Fitting a helical minibinder to a Rhizobium autoinducer binding domain

A surface that mixes oily patches with charged side chains poses a double chemical problem. A binder has to cover the hydrocarbon closely while leaving each charge with a partner or with access to water. Our example is an autoinducer binding domain-containing protein from Rhizobium sophorae, paired with a 66-residue minibinder made of two helices and a connecting loop. All structures and binding effects here come from computation rather than measurement.

Target sequence: MNVISAWLPSRRDRLAHHLRLHGRISAWLDSYESNDFVHVDPVMKHLRTTTFPFLWSQALKPTEWNEAEVRVMSHARNFGMHDGYTVPFWGPQMRVAFISFGIDGRILAEFERDALDFVALRLNNWLSENIDERRLSQPKPSTTLCRPRKSKRCICR

Starting binder: SKKLRKIYRKLLKKRDKRFDKLLDDFIKNSDDGDDPDDDEIEDIVETFVEELEKFLKELRKEFKKK

Co-folded model of the target and the binder:
Amino acid sequence: MNVISAWLPSRRDRLAHHLRLHGRISAWLDSYESNDFVHVDPVMKHLRTTTFPFLWSQALKPTEWNEAEVRVMSHARNFGMHDGYTVPFWGPQMRVAFISFGIDGRILAEFERDALDFVALRLNNWLSENIDERRLSQPKPSTTLCRPRKSKRCICR
Amino acid sequence: SKKLRKIYRKLLKKRDKRFDKLLDDFIKNSDDGDDPDDDEIEDIVETFVEELEKFLKELRKEFKKK
């Protein structure tokens, strides 16, 4: 089983900039980033349409995938993720975070999915308090270089 | 059925106790005064995933009994 959590990036941003937590999947992440998959990933597309957890095999429509979507999912399979279970967490301003459990294609029963929902909720609460809050409380270097606004124009670098 | 609900509640209590301990240990390792590096975080996550897989295996066993 593989685990990843991130905030879904906006257009033209990279998933790597919004990672919260992941297991030993660096080779997959490197491939994902090199191919810029975040903008064509059918899992990421579906995340924006639901508030419910989903199995990739049940929620995604493989017969409707274009070539790019097939490539993304083929790369996931090459790293042992033949299916997955994704739990969305909607925040303010329509931002969504997720926790994905990549699996080897075993069938997850309802009680197993319920267990993953519980784990994801607990893990997301920890990530919110310990990862997301820390990043927000750290001042950006460019922000500390802004000049005081004593002129009609603020100069921020 | 009522029988499945009882099995599920028992497994939920066992799940909660094990994952509370695992998450507390994960939090402790993350709060050691220095930010853990990527390898340390990955090791903690891999341990968490191993315990999660053991728990799912135990759940399948309990539900297969009846």

The binder's first helix lies along target Phe111, Phe118, Val119, Arg122 and Trp126. Its second helix runs from the target's Leu21 to Arg24 segment, past Met1 and Val3, to Phe111 and Glu112. Each design is built on and compared with the template, meaning the best binder so far. Substitutions are always in the binder.

Problem: What happens when glutamate 42 and glutamate 53, both in the second helix, go to lysine?

Solution: Predicted affinity decreases sharply. In the template, Glu42 forms a salt bridge with target Arg24 and a hydrogen bond with Ser26, while Glu53 pairs with target Arg106 and bonds to the Met1 backbone. The variant has no reliable placement, plausibly because both lysines would face positive charges.

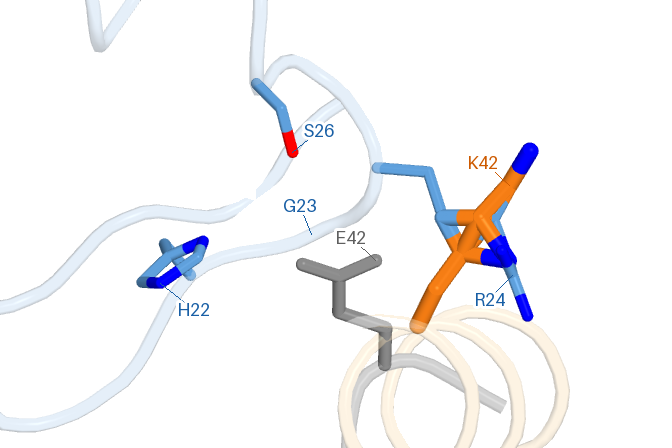
Glutamate 42 to lysine by target His22, Gly23, Arg24 and Ser26, with the old side chain gray, the new one orange and the target blue. Throughout, dashed lines are the polar contacts of just the one model drawn; the text follows the consensus of the predictions, so the two can differ.

Problem: How does the second helix take valine 45 to methionine, glutamate 46 to aspartate and phenylalanine 63 to tryptophan?

Solution: The set is predicted to be tolerated, without gain, so the template stays. Met45 still touches target Leu21 and His22, though not Gly23. Asp46 keeps the hydrogen bond to the target's Arg24 backbone, and Trp63 inherits the contact with target Phe111. Each preserves the old chemical character, which may explain the even result.

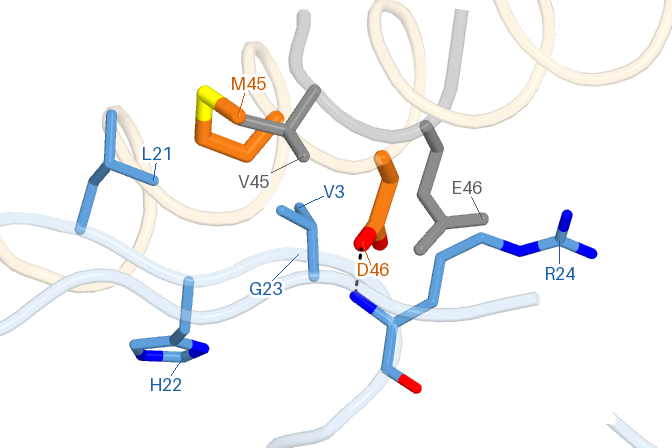
Valine 45 to methionine and glutamate 46 to aspartate, near target Val3 and Leu21 to Arg24.

Problem: In the first helix, what comes of tyrosine 8 to isoleucine with arginine 15 to lysine?

Solution: Predicted affinity is about unchanged, and the template is kept. Ile8 rests on target Phe111 as the tyrosine does. Lys15 gives up the arginine's contact with target Phe118, which therefore seems dispensable here.

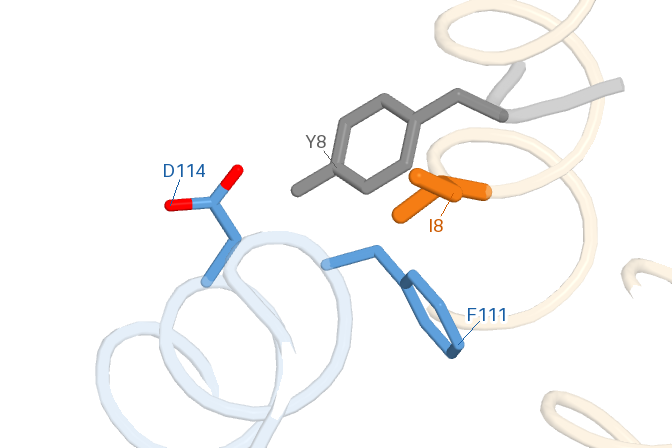
Tyrosine 8 to isoleucine beside target Phe111 and Asp114.

Problem: What if glutamate 42 to lysine is paired with glutamate 53 to arginine?

Solution: This design is expected to be a much weaker binder. It cannot be positioned with confidence. Either base at 53 accompanies a steep drop, consistent with repulsion from target Arg24 and Arg106, although the two positions' shares cannot be separated.

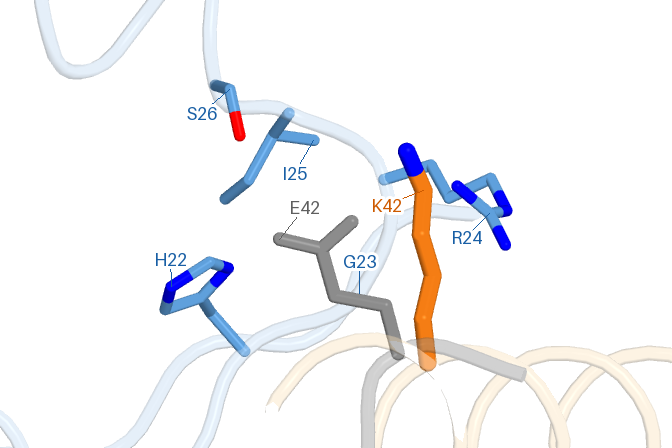
Glutamate 42 to lysine, overlaid on the template's pose, near target His22 to Ser26.

Problem: How do aspartate 39 to serine, valine 45 to asparagine and leucine 52 to tyrosine fare in the second helix?

Solution: Together they are predicted to be severely damaging. No dependable pose emerges. Asp39 only grazes target Arg24, but Val45 covers target Leu21 to Gly23, and Leu52 nestles among target Met1, Phe101, Leu116 and Val119. A polar amide on the first patch or a large ring in the second could be responsible.

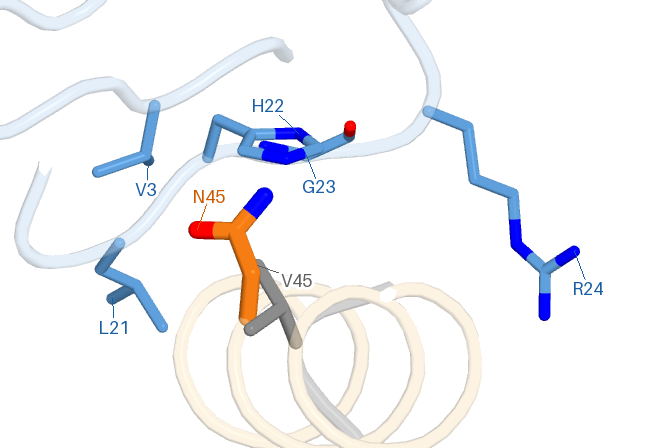
Valine 45 to asparagine by target Val3 and Leu21 to Arg24.

Problem: What about aspartate 16 to glutamate in the first helix, with leucine 52 to methionine and glutamate 53 to arginine in the second?

Solution: The design ranks lower. Its placement is uncertain, so we can only reason from the template, where Asp16 touches target Phe118. Arg53 would again replace an acid that pairs with target Arg106, though the longer Met52 or Glu16 may also contribute.

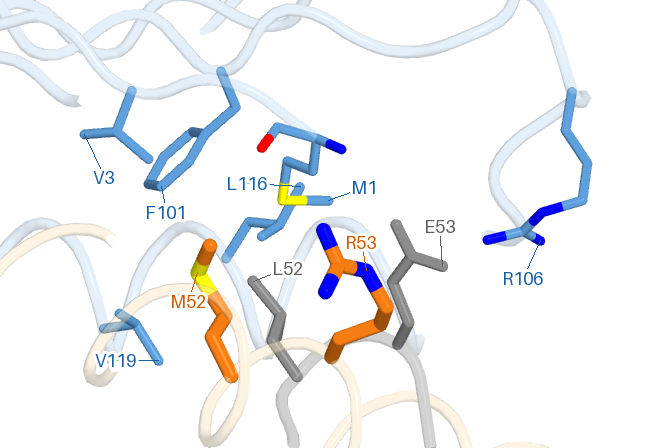
Leucine 52 to methionine and glutamate 53 to arginine among target Met1, Val3, Phe101, Arg106, Leu116 and Val119.

Problem: What follows from isoleucine 27 to arginine, late in the first helix, and valine 49 to serine, midway along the second?

Solution: Both together are predicted to be tolerated, leaving the template in place. Arg27 keeps the contact with target Trp126 and adds a hydrogen bond to Asn130. Ser49 trades nonpolar contact with target Met1 and Val3 for a hydrogen bond to the Met1 backbone. Both sites appear able to accommodate polar groups.

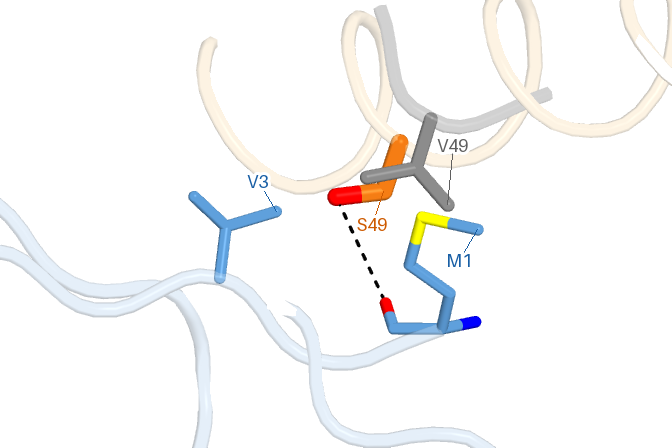
Valine 49 to serine next to target Met1 and Val3.

Problem: What is the effect of glutamate 46 to tryptophan and phenylalanine 55 to glycine, both in the second helix?

Solution: Predicted affinity decreases greatly. The model finds no trustworthy arrangement. Tryptophan cannot accept Glu46's hydrogen bond from the target's Arg24 backbone, while glycine removes the ring lying against target Ala115 and tends to destabilize helices. Either could account for the loss.

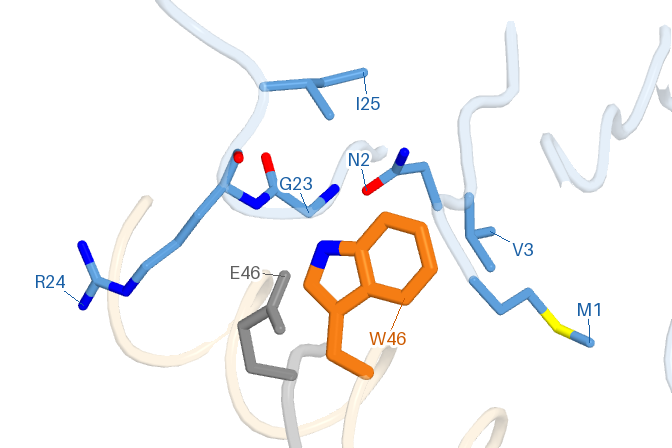
Glutamate 46 to tryptophan, overlaid on the template's pose, near target Met1 to Val3 and Gly23 to Ile25.

Problem: Staying in that helix, how about aspartate 43 to leucine with leucine 56 to tyrosine?

Solution: This pair ranks far lower. With no settled pose, the cause is a matter of inference. Leu43 cannot maintain the aspartate's salt bridge to target Arg24, and tyrosine may be too bulky where Leu56 meets target Glu112.

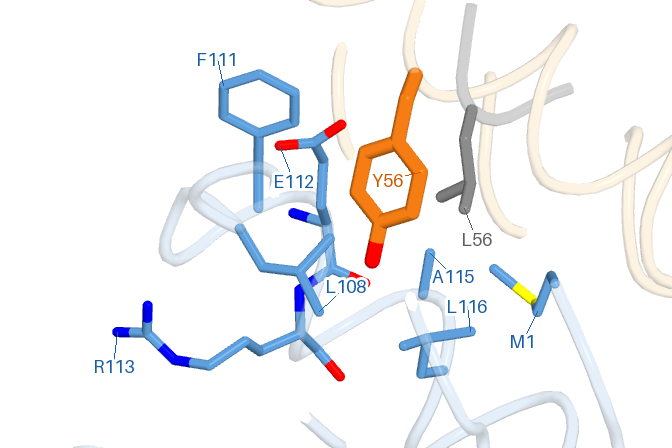
Leucine 56 to tyrosine, overlaid on the template's pose, near target Met1, Phe111, Glu112, Ala115 and Leu116.

Problem: What do the neighboring substitutions phenylalanine 48 to valine and valine 49 to isoleucine do?

Solution: The result is expected to be a weaker binder. Val48 no longer reaches target Val119, and Ile49 keeps target Val3 but loses Met1. The binder shifts, and its Glu53 parts from target Arg106. Losing the ring at 48 may leave a gap that the larger neighbor cannot fill.

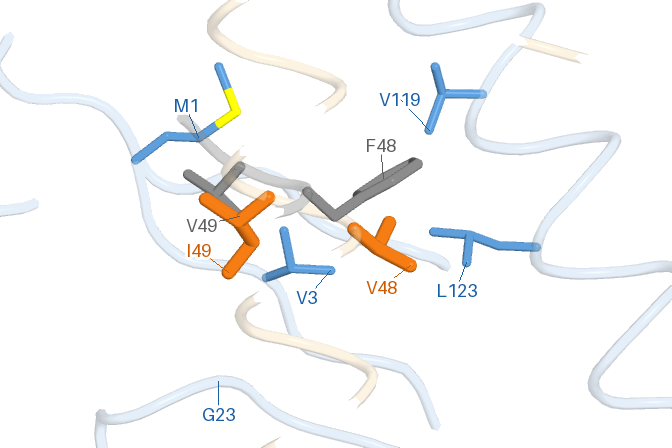
Phenylalanine 48 to valine and valine 49 to isoleucine among target Met1, Val3, Gly23, Val119 and Leu123.

Problem: How does the first helix respond to phenylalanine 19 to leucine and isoleucine 27 to histidine?

Solution: Predicted affinity increases, and this becomes the template. Where Phe19 touched target Val119, Leu19 meets Ala115 and Phe118, while His27 stays against target Trp126. The pose moves, taking binder Leu23 from target Trp126 to Phe118 and bringing binder Phe26 to target Leu123. The smaller leucine may let the helix reseat, but neither substitution is tested alone.

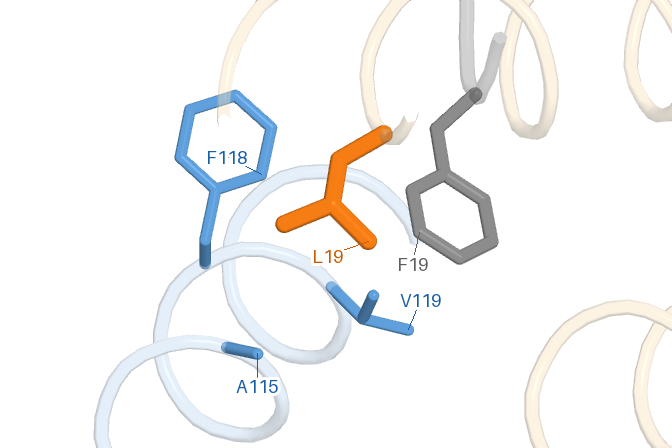
Phenylalanine 19 to leucine by target Ala115, Phe118 and Val119.

Problem: With one substitution per helix, what comes of leucine 23 to phenylalanine and leucine 52 to valine?

Solution: The pair is predicted to be advantageous and is carried forward. Phe23 keeps target Arg122 and Leu123 and exchanges Phe118 for Trp126, a natural partner for a ring. Val52 retains target Val119 and picks up Met1. The binder shifts again, bringing its Leu12 and Asp16 onto target Phe118. Given the earlier tyrosine and methionine designs, position 52 may prefer a compact side chain.

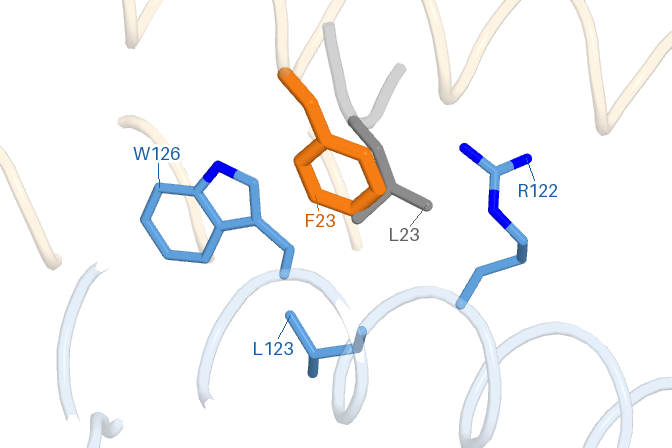
Leucine 23 to phenylalanine, with the old binder overlaid on the new pose, beside target Arg122, Leu123 and Trp126.

Problem: What about tyrosine 8 to arginine, together with aspartate 35 to proline in the loop?

Solution: This design ranks lower. Arg8 swaps the tyrosine's hydrogen bond to the target's Ala115 backbone for a salt bridge with Asp114. Position 35 hardly reaches the target in either form. An exposed salt bridge may be worth less than the ring, or proline may strain the loop.

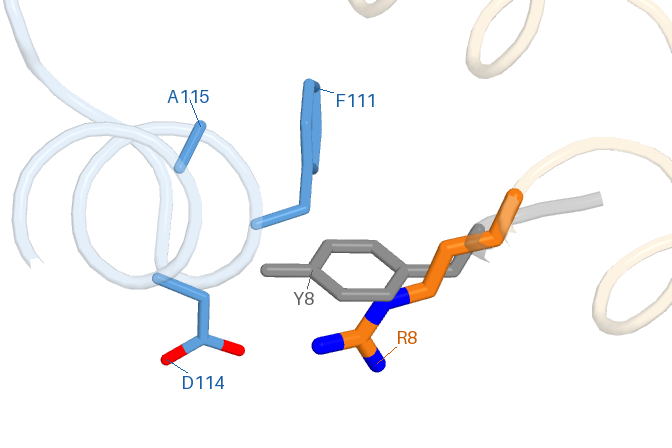
Tyrosine 8 to arginine near target Phe111, Asp114 and Ala115.

Problem: What happens with aspartate 37 to glutamate in the loop and phenylalanine 63 to tryptophan near the binder's end?

Solution: Predicted affinity decreases. Neither acid at 37 has a lasting target contact, and both rings at 63 touch target Phe111. Trp63 also appears in an earlier neutral design, and the contacts do not explain this drop.

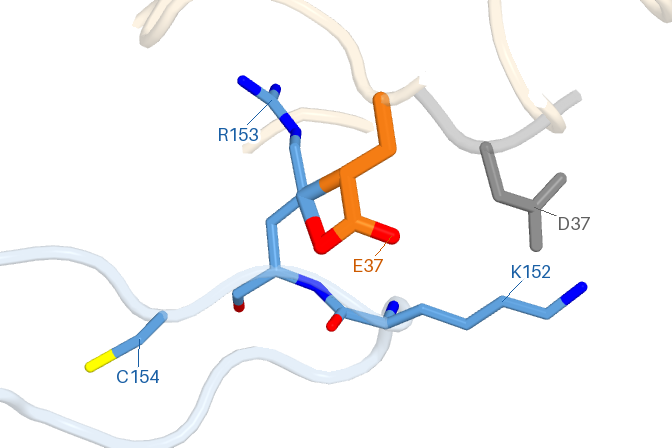
Aspartate 37 to glutamate, with target Lys152, Arg153 and Cys154.

Problem: How does the first helix take leucine 19 to phenylalanine and phenylalanine 23 to tyrosine?

Solution: The combination is predicted to be highly damaging. Phe19 leaves target Arg122 for Trp126, and Tyr23 keeps Trp126 but loses Arg122 and Leu123. The binder moves, pulling its Asp16 off target Phe118 and its Ile41 off target Leu21. The added bulk may push the helix out of register.

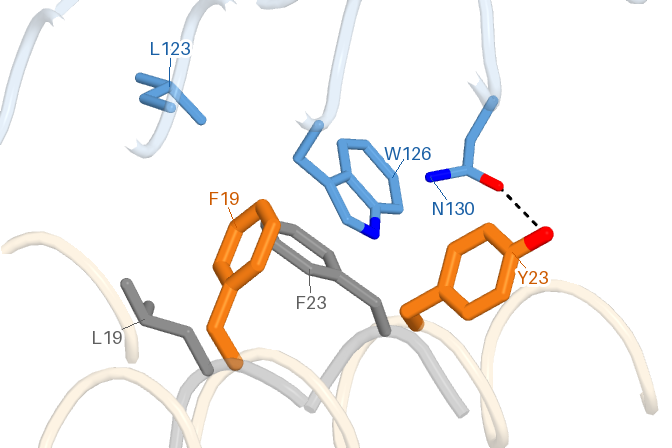
Leucine 19 to phenylalanine and phenylalanine 23 to tyrosine, with the old binder overlaid on the new pose, near target Leu123, Trp126 and Asn130.

Problem: In the second helix, what is the effect of isoleucine 44 to methionine and phenylalanine 48 to tyrosine?

Solution: This is expected to be a stronger binder, and it takes over as the template. Met44 preserves the contact with target Trp126. Tyr48 keeps target Phe101, Val119 and Leu123, adds Val3, and hydrogen bonds to the Val119 backbone. Binder Asp39 also gains a salt bridge with target Arg24. A hydroxyl with a backbone partner is an attractive explanation, although the methionine may share the credit.

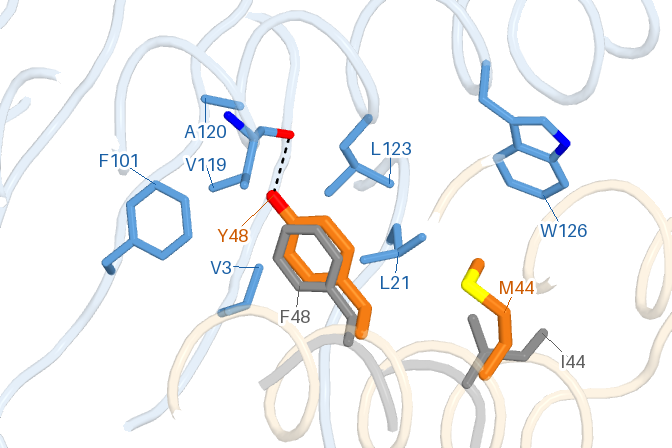
Isoleucine 44 to methionine and phenylalanine 48 to tyrosine among target Val3, Leu21, Phe101, Val119, Ala120, Leu123 and Trp126.

Problem: What results from tyrosine 8 to phenylalanine and aspartate 16 to asparagine in the first helix, plus valine 49 to alanine in the second?

Solution: The design ranks higher, and all three substitutions are kept. Phe8 gives up a hydrogen bond but lies against target Phe111, Asp114 and Ala115. Asn16 holds target Arg122 by a hydrogen bond, dropping the salt bridge and the Phe118 contact. Ala49 just brushes target Met1 and Val3, while binder Val45 reaches Val3 and binder Glu46 bonds to the target's Arg24 backbone. Less bulk at 49 may let the helix settle closer, though the individual effects are unresolved.

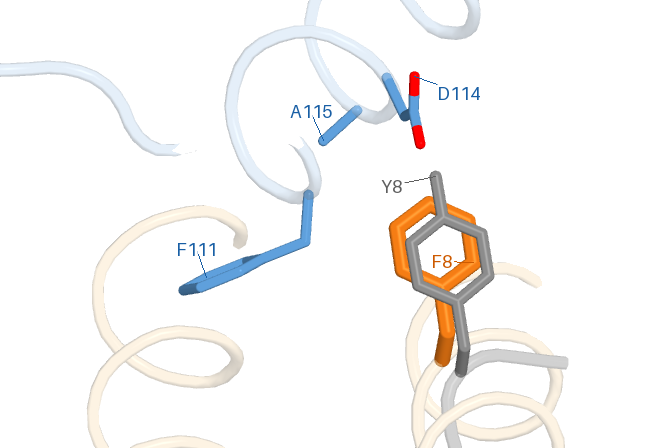
Tyrosine 8 to phenylalanine against target Phe111, Asp114 and Ala115.

That design is the best overall. It ranks far higher than the start, and its interface is predicted with confidence.

Final binder: SKKLRKIFRKLLKKRNKRLDKLFDDFHKNSDDGDDPDDDEIEDMVETYAEEVEKFLKELRKEFKKK

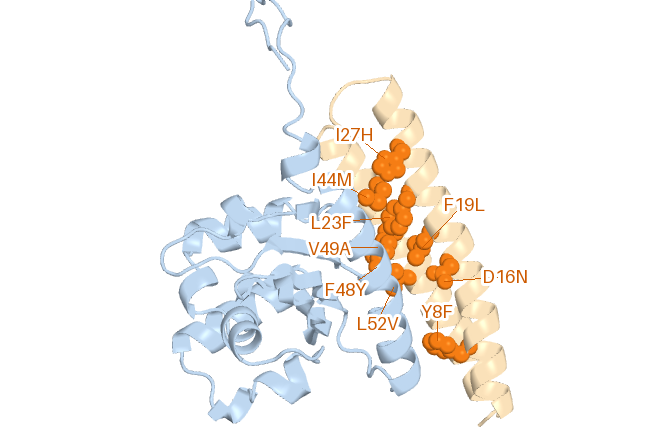
The final complex, with the target pale blue, the binder pale orange and side chains that differ from the start as orange spheres.

The predictions favor a hydrophobic center with carefully sized side chains, bearing in mind that every design changes several positions at once. Binder Tyr48 covers target Val3, Phe101, Val119 and Leu123, with its hydroxyl well placed for the backbone of Val119 and Ala120. Beside it, small residues suit positions 49 and 52, and nonpolar Val45 covers target Leu21. Binder Phe23, Phe26, His27 and Met44 gather around target Trp126, with leucine favored at 19. Binder Phe8, Leu59 and Phe63 meet target Phe111.

Around that center, the predictions favor acids at binder positions 39, 42, 43 and 46 near target Arg24, at 53 facing Arg106, and at 20 facing Arg122. They argue against the combinations that put positive charge at 42 or 53, remove the acid at 43 or 46, strip the ring from 48 or 55, make 45 polar, or add bulk at 52, at 56, or at 19 and 23 together.